A three-helix minibinder on an actinobacterial carrier domain

The surface covered here is mostly helical and has two characters. Its middle is greasy, built from methionine, leucine, tryptophan and proline side chains, with a serine and a histidine among them. Around that middle stand several acidic residues, so a partner meets oil in the centre and negative charge at the rim. The target is a carrier domain-containing protein from Actinomycetota. Carrier domains hold their cargo on a phosphopantetheine arm attached to a conserved serine. The binder is a minibinder of 64 residues. The structures and the outcomes described below are all computed, not measured, and real binding may differ.

Target sequence: MTDRIPSPSDKQADDVVSMLLAAIAEVAPELEPELADLDHDIDFWIELQLDSMDHLAVMTQLCEQTGREIPERDYPRLTTVNALRGYLTSEIT
Starting design: RREYTREEIIEAMRRLARAYAEANPSLREFVEEYLDRIAEEEDGMTNEELRESFRVFFRELARR

Modelled complex:
């Protein structure tokens, strides 16, 4: 009874989201209280007022935690929580 | 918020600007002209001024 777990991609997606939010909190700890209410479909770089320094730091930590590489040419289109979740979970297939 | 060295600030800006130029080649001239100006002017700017200039520049890149 283990051939089809209802949410295997949901567990993986939840891990990616958790790692992203943890990376944001590591880079800018003062933002941690705001992360629980963060809309996953907005541009969080803008909403949280993260600049290019924070951007690279967050992506570096996210890549280290997931063990994945994200080419910097893709950064301009990875601006929402859901975009990063989809990007990082789709590469597993 | 973390404090960064001048070298870290400039490196981060150059990497993200390059990423935008690679993702959208029509932005390359705009990016290169900005990077050339910063290279000439950064000695006269504080780290805070550099970060603000980069933030404004990258919001403009995202709008295009």
């Amino acid at each position: 009874m283990t051939d089809r777990i209802p949410s295997p991609s949901d567990k993986q997606a939840d891990d990616v989201v958790s790692m992203l939010l943890a990376a944001i909190a590591e880079v800018a700890p003062e933002l941690e209280p705001e992360l629980a209410d963060l809309d996953h479909d907005i541009d969080f770089w803008i909403e949280l007022q993260l600049d290019s320094m924070d951007h690279l730091a967050v992506m570096t930590q996210l890549c280290e935690q997931t063990g994945r590489e994200i080419p910097e040419r893709d950064y301009p289109r990875l601006t929402t929580v859901n975009a990063l979740r989809g990007y990082l979970t789709s590469e597993i297939t | 918020r973390r404090e960064y060295t001048r070298e870290e600030i400039i490196e981060a800006m150059r990497r993200l600007a390059r990423a935008y130029a690679e993702a959208n080649p029509s932005l390359r001239e705009f990016v290169e002209e900005y990077l050339d100006r910063i290279a000439e002017e950064e000695d006269g700017m504080t780290n805070e001024e550099l970060r603000e200039s980069f933030r404004v520049f990258f919001r403009e890149l995202a709008r295009r």

The starting design uses its N-terminal loop, helix 1 and helix 3. In the loop, the binder's R1 forms salt bridges with the target's E30 and D54, while Y4 rests on M53. Along helix 1, I9 and A12 also meet M53, L16 reaches S52, H55 and Y75, R15 pairs with E72, and Y20 covers P76. From helix 3, R51 pairs with D51, F58 lies on S52 and R59 on I46. Each trial below changed the best design so far, called the incumbent.

Trial 1 was Y4M. Y4, in the N-terminal loop, laid its aromatic ring against the target's M53. With methionine there, the modelled interaction got weaker, and the incumbent stayed. M4 was not placed with confidence against the target. Methionine is greasy too, so the likely loss is the broad, flat ring.

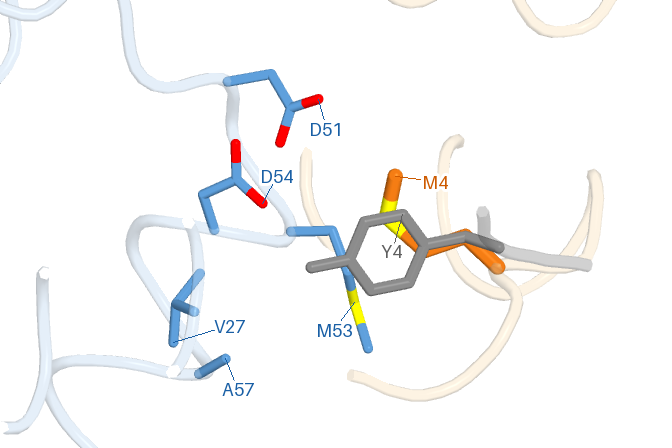
Close-up of Y4M near the target's V27, D51, M53, D54 and A57, with the old side chain in gray, the new one in orange and the target's residues in blue. Only one of the repeated predictions is pictured each time, with dashes for its possible hydrogen bonds; only those that persist from model to model count as bonds in the text.

Trial 2 was E8Q, on helix 1. E8 came only marginally near the target's M53. The edit was predicted to be harmless, with no real change in either direction, so the incumbent was kept. Q8 did settle against M53, perhaps because an uncharged side chain suits a greasy neighbour better, but the extra contact brought no visible gain.

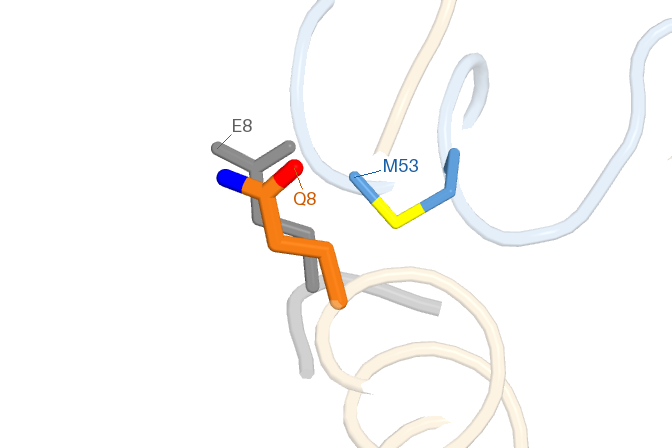
Close-up of E8Q beside the target's M53.

Trial 3 combined R2Y+Y4I+E22Q. In the loop, R2 grazed V27 and Y4 sat on M53; near the end of helix 1, E22 lay against the target's R73. The set scored below the incumbent, which remained in place. None of the three new side chains found a reliable position on the target. Y4I again removed the ring over M53, a plausible part of the cost, though the trial cannot separate it from the other two edits.

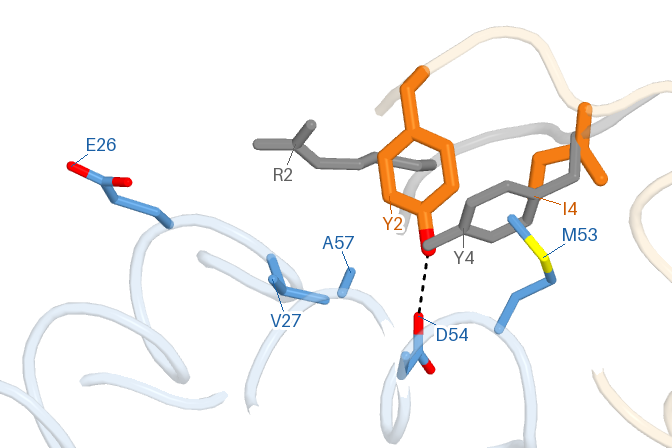
Close-up of R2Y and Y4I near the target's E26, V27, M53, D54 and A57.

Trial 4 combined I9T+L16F+F58Y. On helix 1, I9 touched M53 and L16 touched S52, H55 and Y75; on helix 3, F58 touched S52. Computed binding stayed about level, and the edits were not carried forward. T9 kept only a faint contact with S52 and M53. F16 held its old partners and added L56, while Y58 gained a hydrogen bond to D43 and contacts with W45 and I46. Gains at two positions may have offset the thinner contact at the third, but the trial does not show which edit did what.

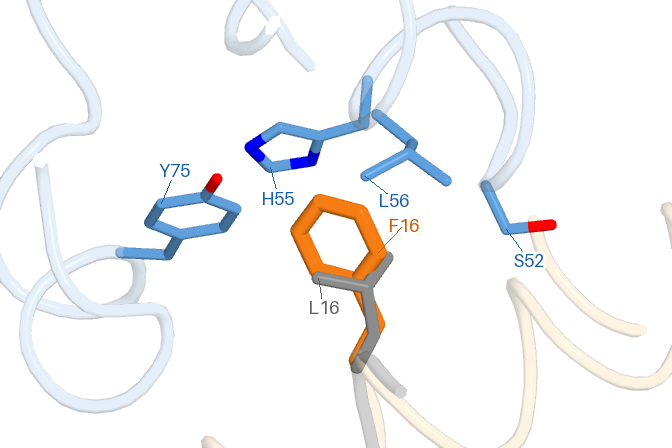
Close-up of L16F among the target's S52, H55, L56 and Y75.

Trial 5 was A12Q. A12 sits on the face of helix 1 that meets the target, close to M53 and L56. Predicted affinity fell, and the incumbent was retained. Q12 had no dependable placement. A long polar side chain probably fits poorly where a small one had lain against greasy residues.

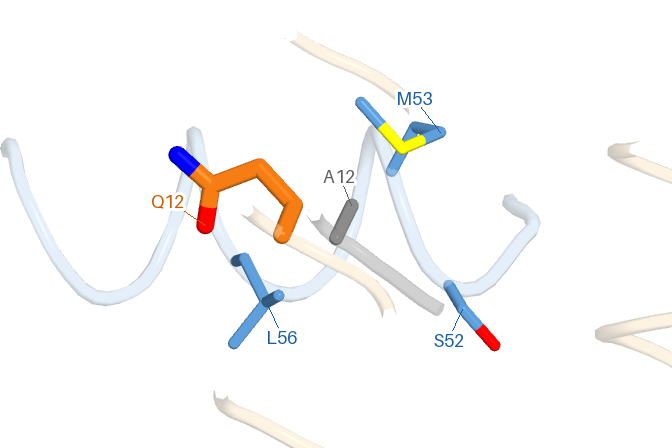
Close-up of A12Q near the target's S52, M53 and L56.

Trial 6 was I9V, a trim of one carbon on helix 1, where I9 rested on M53. The change was predicted to be harmless, and the incumbent stood. V9 only just reached M53. Since valine is still greasy, the position seems to tolerate a little less bulk.

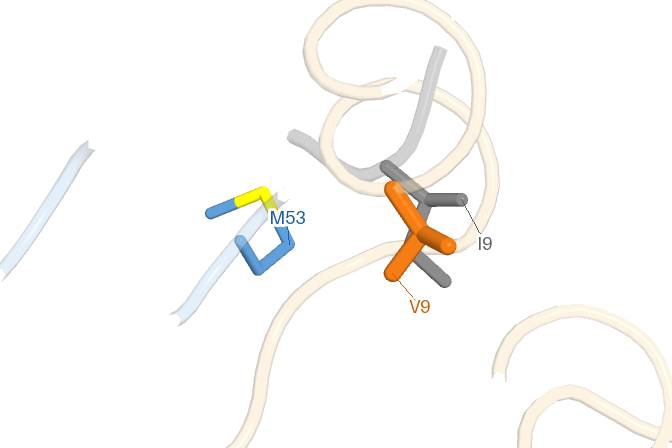
Close-up of I9V beside the target's M53.

Trial 7 was I9L, at the same position and against the same M53. The design scored level with the incumbent, which was not replaced. L9 made light contact with S52 and M53. Leucine matches isoleucine in size and greasiness, which may be why so little changed.

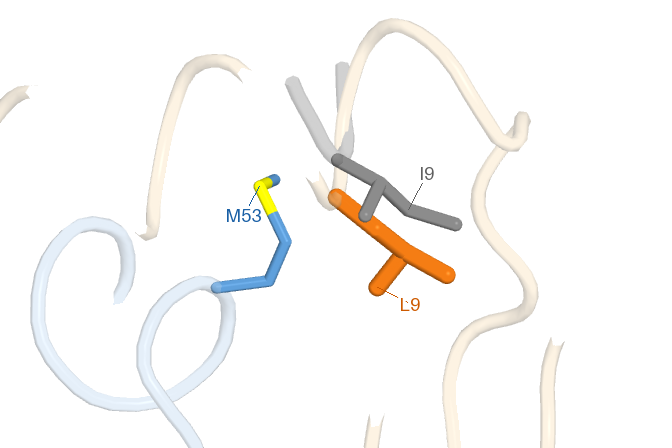
Close-up of I9L beside the target's M53.

Trial 8 was R2W. In the incumbent, the loop residue R2 did little more than brush V27. Computed binding was essentially unchanged, and the edit was not adopted. Yet W2 made many new contacts: it lay on E26, V27, A57 and Q61, and its side chain hydrogen-bonded to the backbone of E26. Why so much added contact gave no clear benefit is not evident from the model.

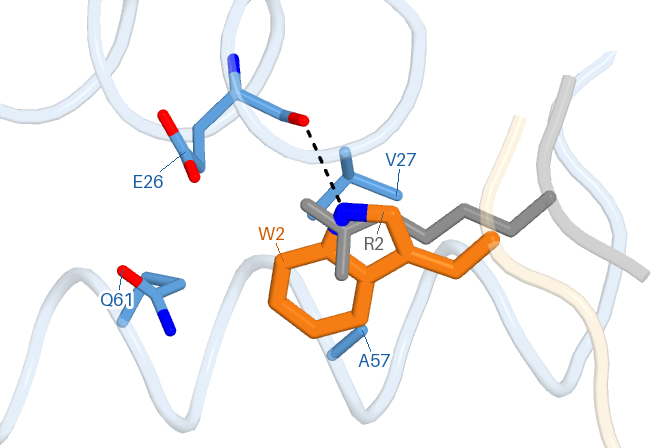
Close-up of R2W among the target's E26, V27, A57 and Q61.

Trial 9 combined I9K+Y20L+E22L, all on helix 1. I9 touched M53, Y20 covered P76, and E22 lay against R73. The modelled interaction got weaker, and the incumbent held. All three replacements lacked a confident position on the target. A charged lysine facing methionine is one likely problem, but the loss of the Y20 ring or of the E22 charge could matter as much.

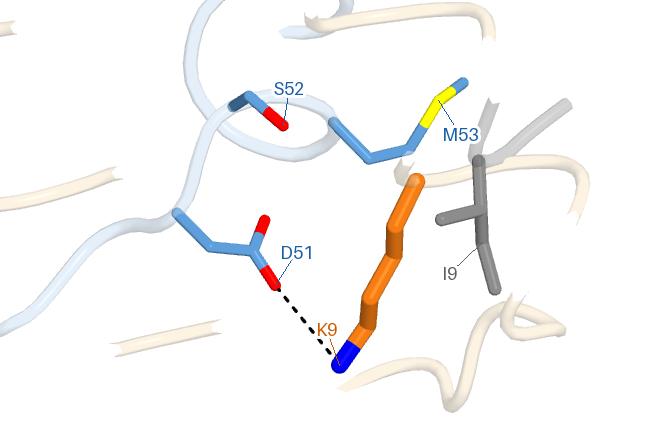
Close-up of I9K near the target's D51, S52 and M53.

Trial 10 was A19L. A19, on helix 1, made a small contact with the target's E72. Predicted affinity rose by a large margin, and A19L was carried forward into a new incumbent. L19 still lay against E72. Elsewhere R1 gained contact with E30, and both R51 and F54 with D51, while L16 let go of Y75. The probable reason is that leucine covers more greasy surface than alanine at this edge.

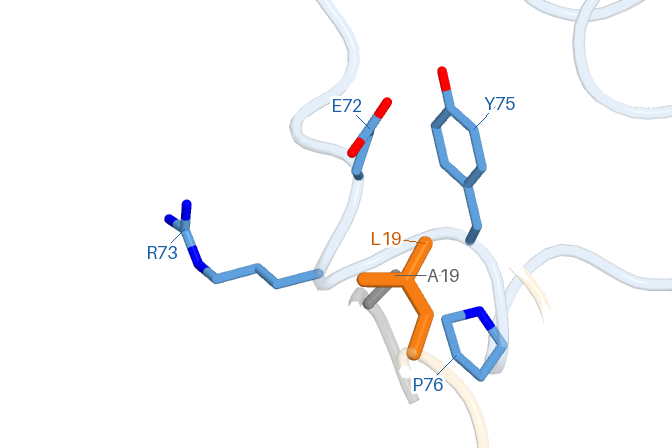
Close-up of A19L near the target's E72, R73, Y75 and P76.

Trial 11 was Y20Q, one position along from the new leucine. Y20 lay over P76. The edited design scored below the incumbent, which stayed. Q20 still touched P76, and L16 picked up L56, but F54 lost D51 and F58 lost W45. Glutamine keeps some reach but has no aromatic ring to set against the proline, a likely source of the cost.

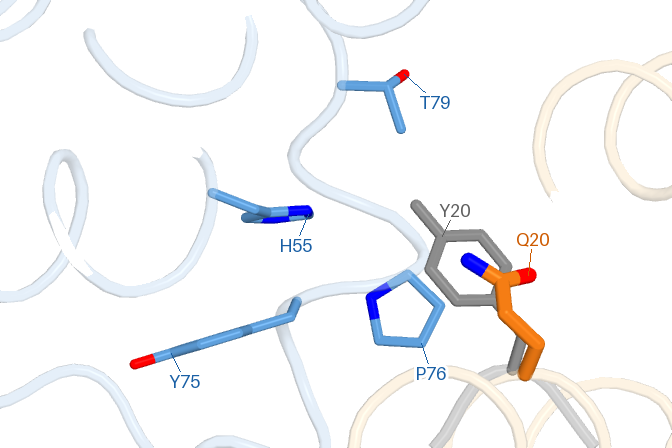
Close-up of Y20Q near the target's H55, Y75, P76 and T79.

Trial 12 combined A12Q+L16T+L19V on helix 1. In the incumbent, A12 touched S52 and M53, L16 touched S52 and H55, and L19 touched E72. Computed binding went down sharply, and none of the edits was kept. No new side chain was confidently placed. Together the edits put polar groups at two contact positions and shortened a third side chain, which fits the size of the fall without assigning shares of it.

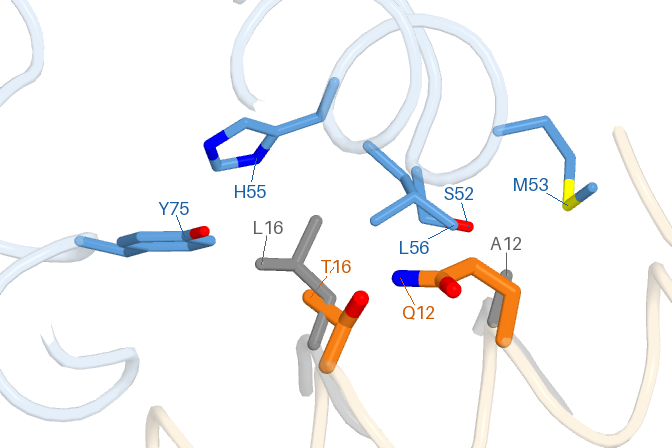
Close-up of A12Q and L16T near the target's S52, M53, H55, L56 and Y75.

Trial 13 was A12G. A12 was in contact with S52 and M53, and glycine removes its side chain altogether. The design scored above the incumbent and replaced it, so A12G joined A19L. G12 stayed only loosely near S52, M53 and L56. L19 gained P76 and A62 gained I46, while R1 lost its packing contact with E30 and I9 its contact with M53. Taken with the poor showing of glutamine here, this suggests that the space is tight and favours the smallest residue.

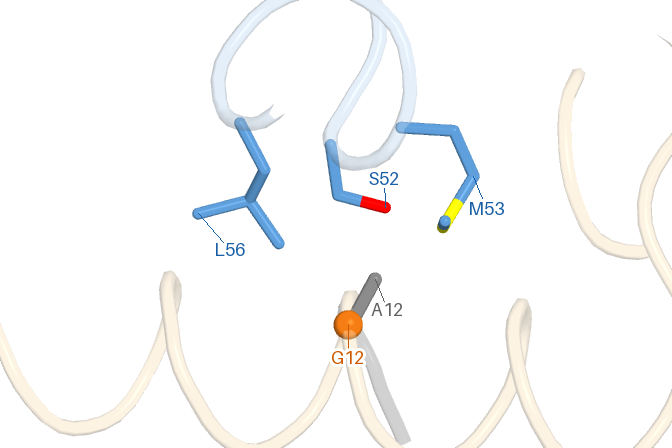
Close-up of A12G near the target's S52, M53 and L56.

Trial 14 combined R6K+M13V+Y20Q, all on helix 1. R6 had no steady partner on the target, M13 came faintly near S52, and Y20 covered P76. Computed binding held about level, and the incumbent remained. Q20 kept P76, I9 regained M53, L16 gained L56 and A62 lost I46. Y20Q had carried a cost when tried alone, before A12G was present; either the new background or the accompanying edits may have hidden it.

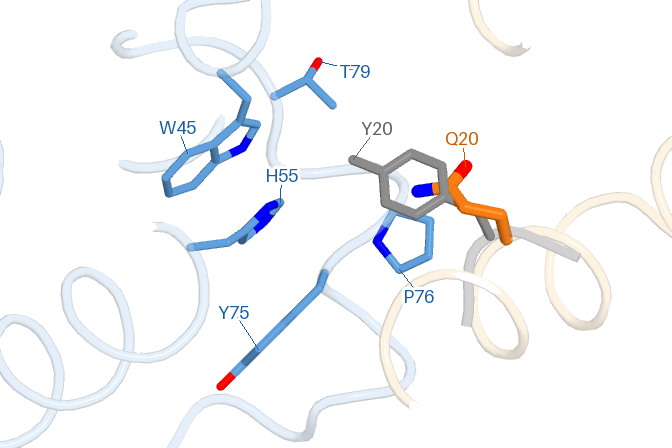
Close-up of Y20Q near the target's W45, H55, Y75, P76 and T79.

Trial 15 combined E3V+M13V+Y20Q. E3, in the loop, had no steady target contact; M13 and Y20 were placed as before, near S52 and on P76. The set was predicted to be strongly harmful, and the incumbent was kept. Q20 still met P76, R1 gained a hydrogen bond to the backbone of Q49, and R2 a backbone-to-backbone one with V27, while R51 lost M53. E3V is the edit not seen in the previous trial, so suspicion falls on it, but the contacts do not explain so large a drop.

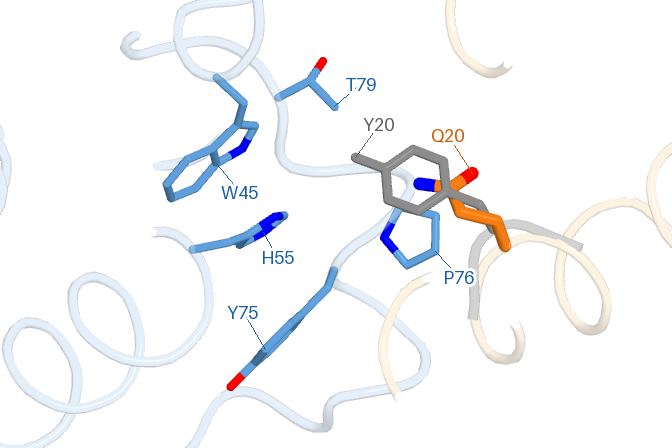
Close-up of Y20Q near the target's W45, H55, Y75, P76 and T79.

Trial 16 combined T5S+E33R+R64Q, in the N-terminal loop, helix 2 and the C-terminal tail. None of the old residues had a steady contact with the target. Predicted affinity rose, and all three edits were carried into a new incumbent. The new residues touched nothing on the target either, and A62 lost I46. The contacts give no reason for the gain, and no edit can be credited alone.

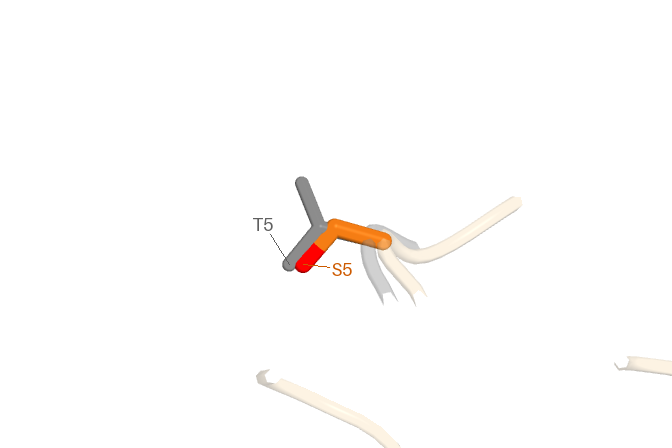
Close-up of T5S, with no target residue close enough to be drawn.

Trial 17 combined Y20Q+N24D+E49Q. Y20 lay on P76, while N24, in a loop, and E49, on helix 3, had no steady target contact. The result was level with the incumbent, which was not replaced. Q20 kept P76, I9 gained M53 and L16 gained L56. Those added greasy contacts may have balanced the loss of the ring, though the other two edits blur the reading.

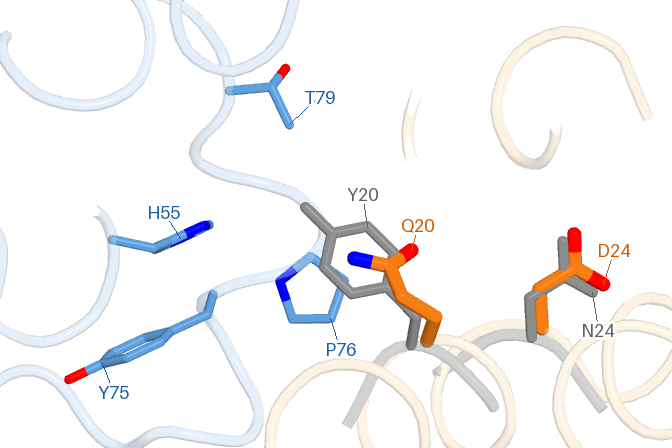
Close-up of Y20Q and N24D near the target's H55, Y75, P76 and T79.

The overall best is therefore the design from trial 16, which carries T5S, A12G, A19L, E33R and R64Q. It is predicted to bind far better than the starting design, with a confidently modelled interface.

Final design: RREYSREEIIEGMRRLARLYAEANPSLREFVERYLDRIAEEEDGMTNEELRESFRVFFRELARQ

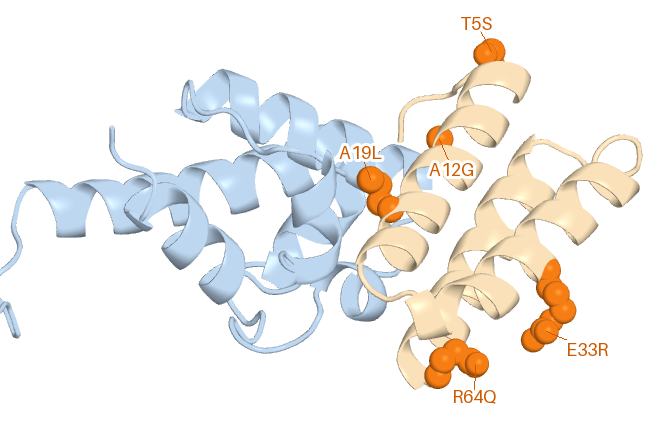
The whole final complex, with the target in pale blue, the binder in pale orange and the side chains that differ from the start as orange spheres.

What this target wants from a binder, so far as the predictions show, is a greasy, closely fitted helix with positive charge around it. Position 19 stands out: leucine, which reaches E72 and P76 in the final design, was strongly favoured over alanine. Position 12 favours almost nothing at all, with glycine ahead of alanine and glutamine poor. Position 4 favours tyrosine on M53; methionine cost affinity alone, and isoleucine did so in company. Position 9 accepts isoleucine, valine or leucine about equally, and lysine there appeared only in a losing set. Position 16 is best kept greasy: leucine serves, phenylalanine was tolerated in a mixed trial, and threonine fell with a failing group. At position 20 tyrosine is the safer choice over P76, though the penalty for glutamine did not show in every background.

The acidic rim calls for arginine. In the final model R1 pairs with E30 and D54, R15 with E72, R51 with D51 and D54, and R55 with D51. On helix 3, F54 lies on D51 and S52, F58 on W45 and R59 on I46. Apart from F58, where tyrosine was tolerated in a mixed trial, these positions were never varied, so their value is inferred from contacts alone. The predictions advise against long polar side chains in the tight centre and against trusting contact alone, since tryptophan at position 2 touched much and gained nothing clear. They also leave room for effects away from the interface, whose causes remain open.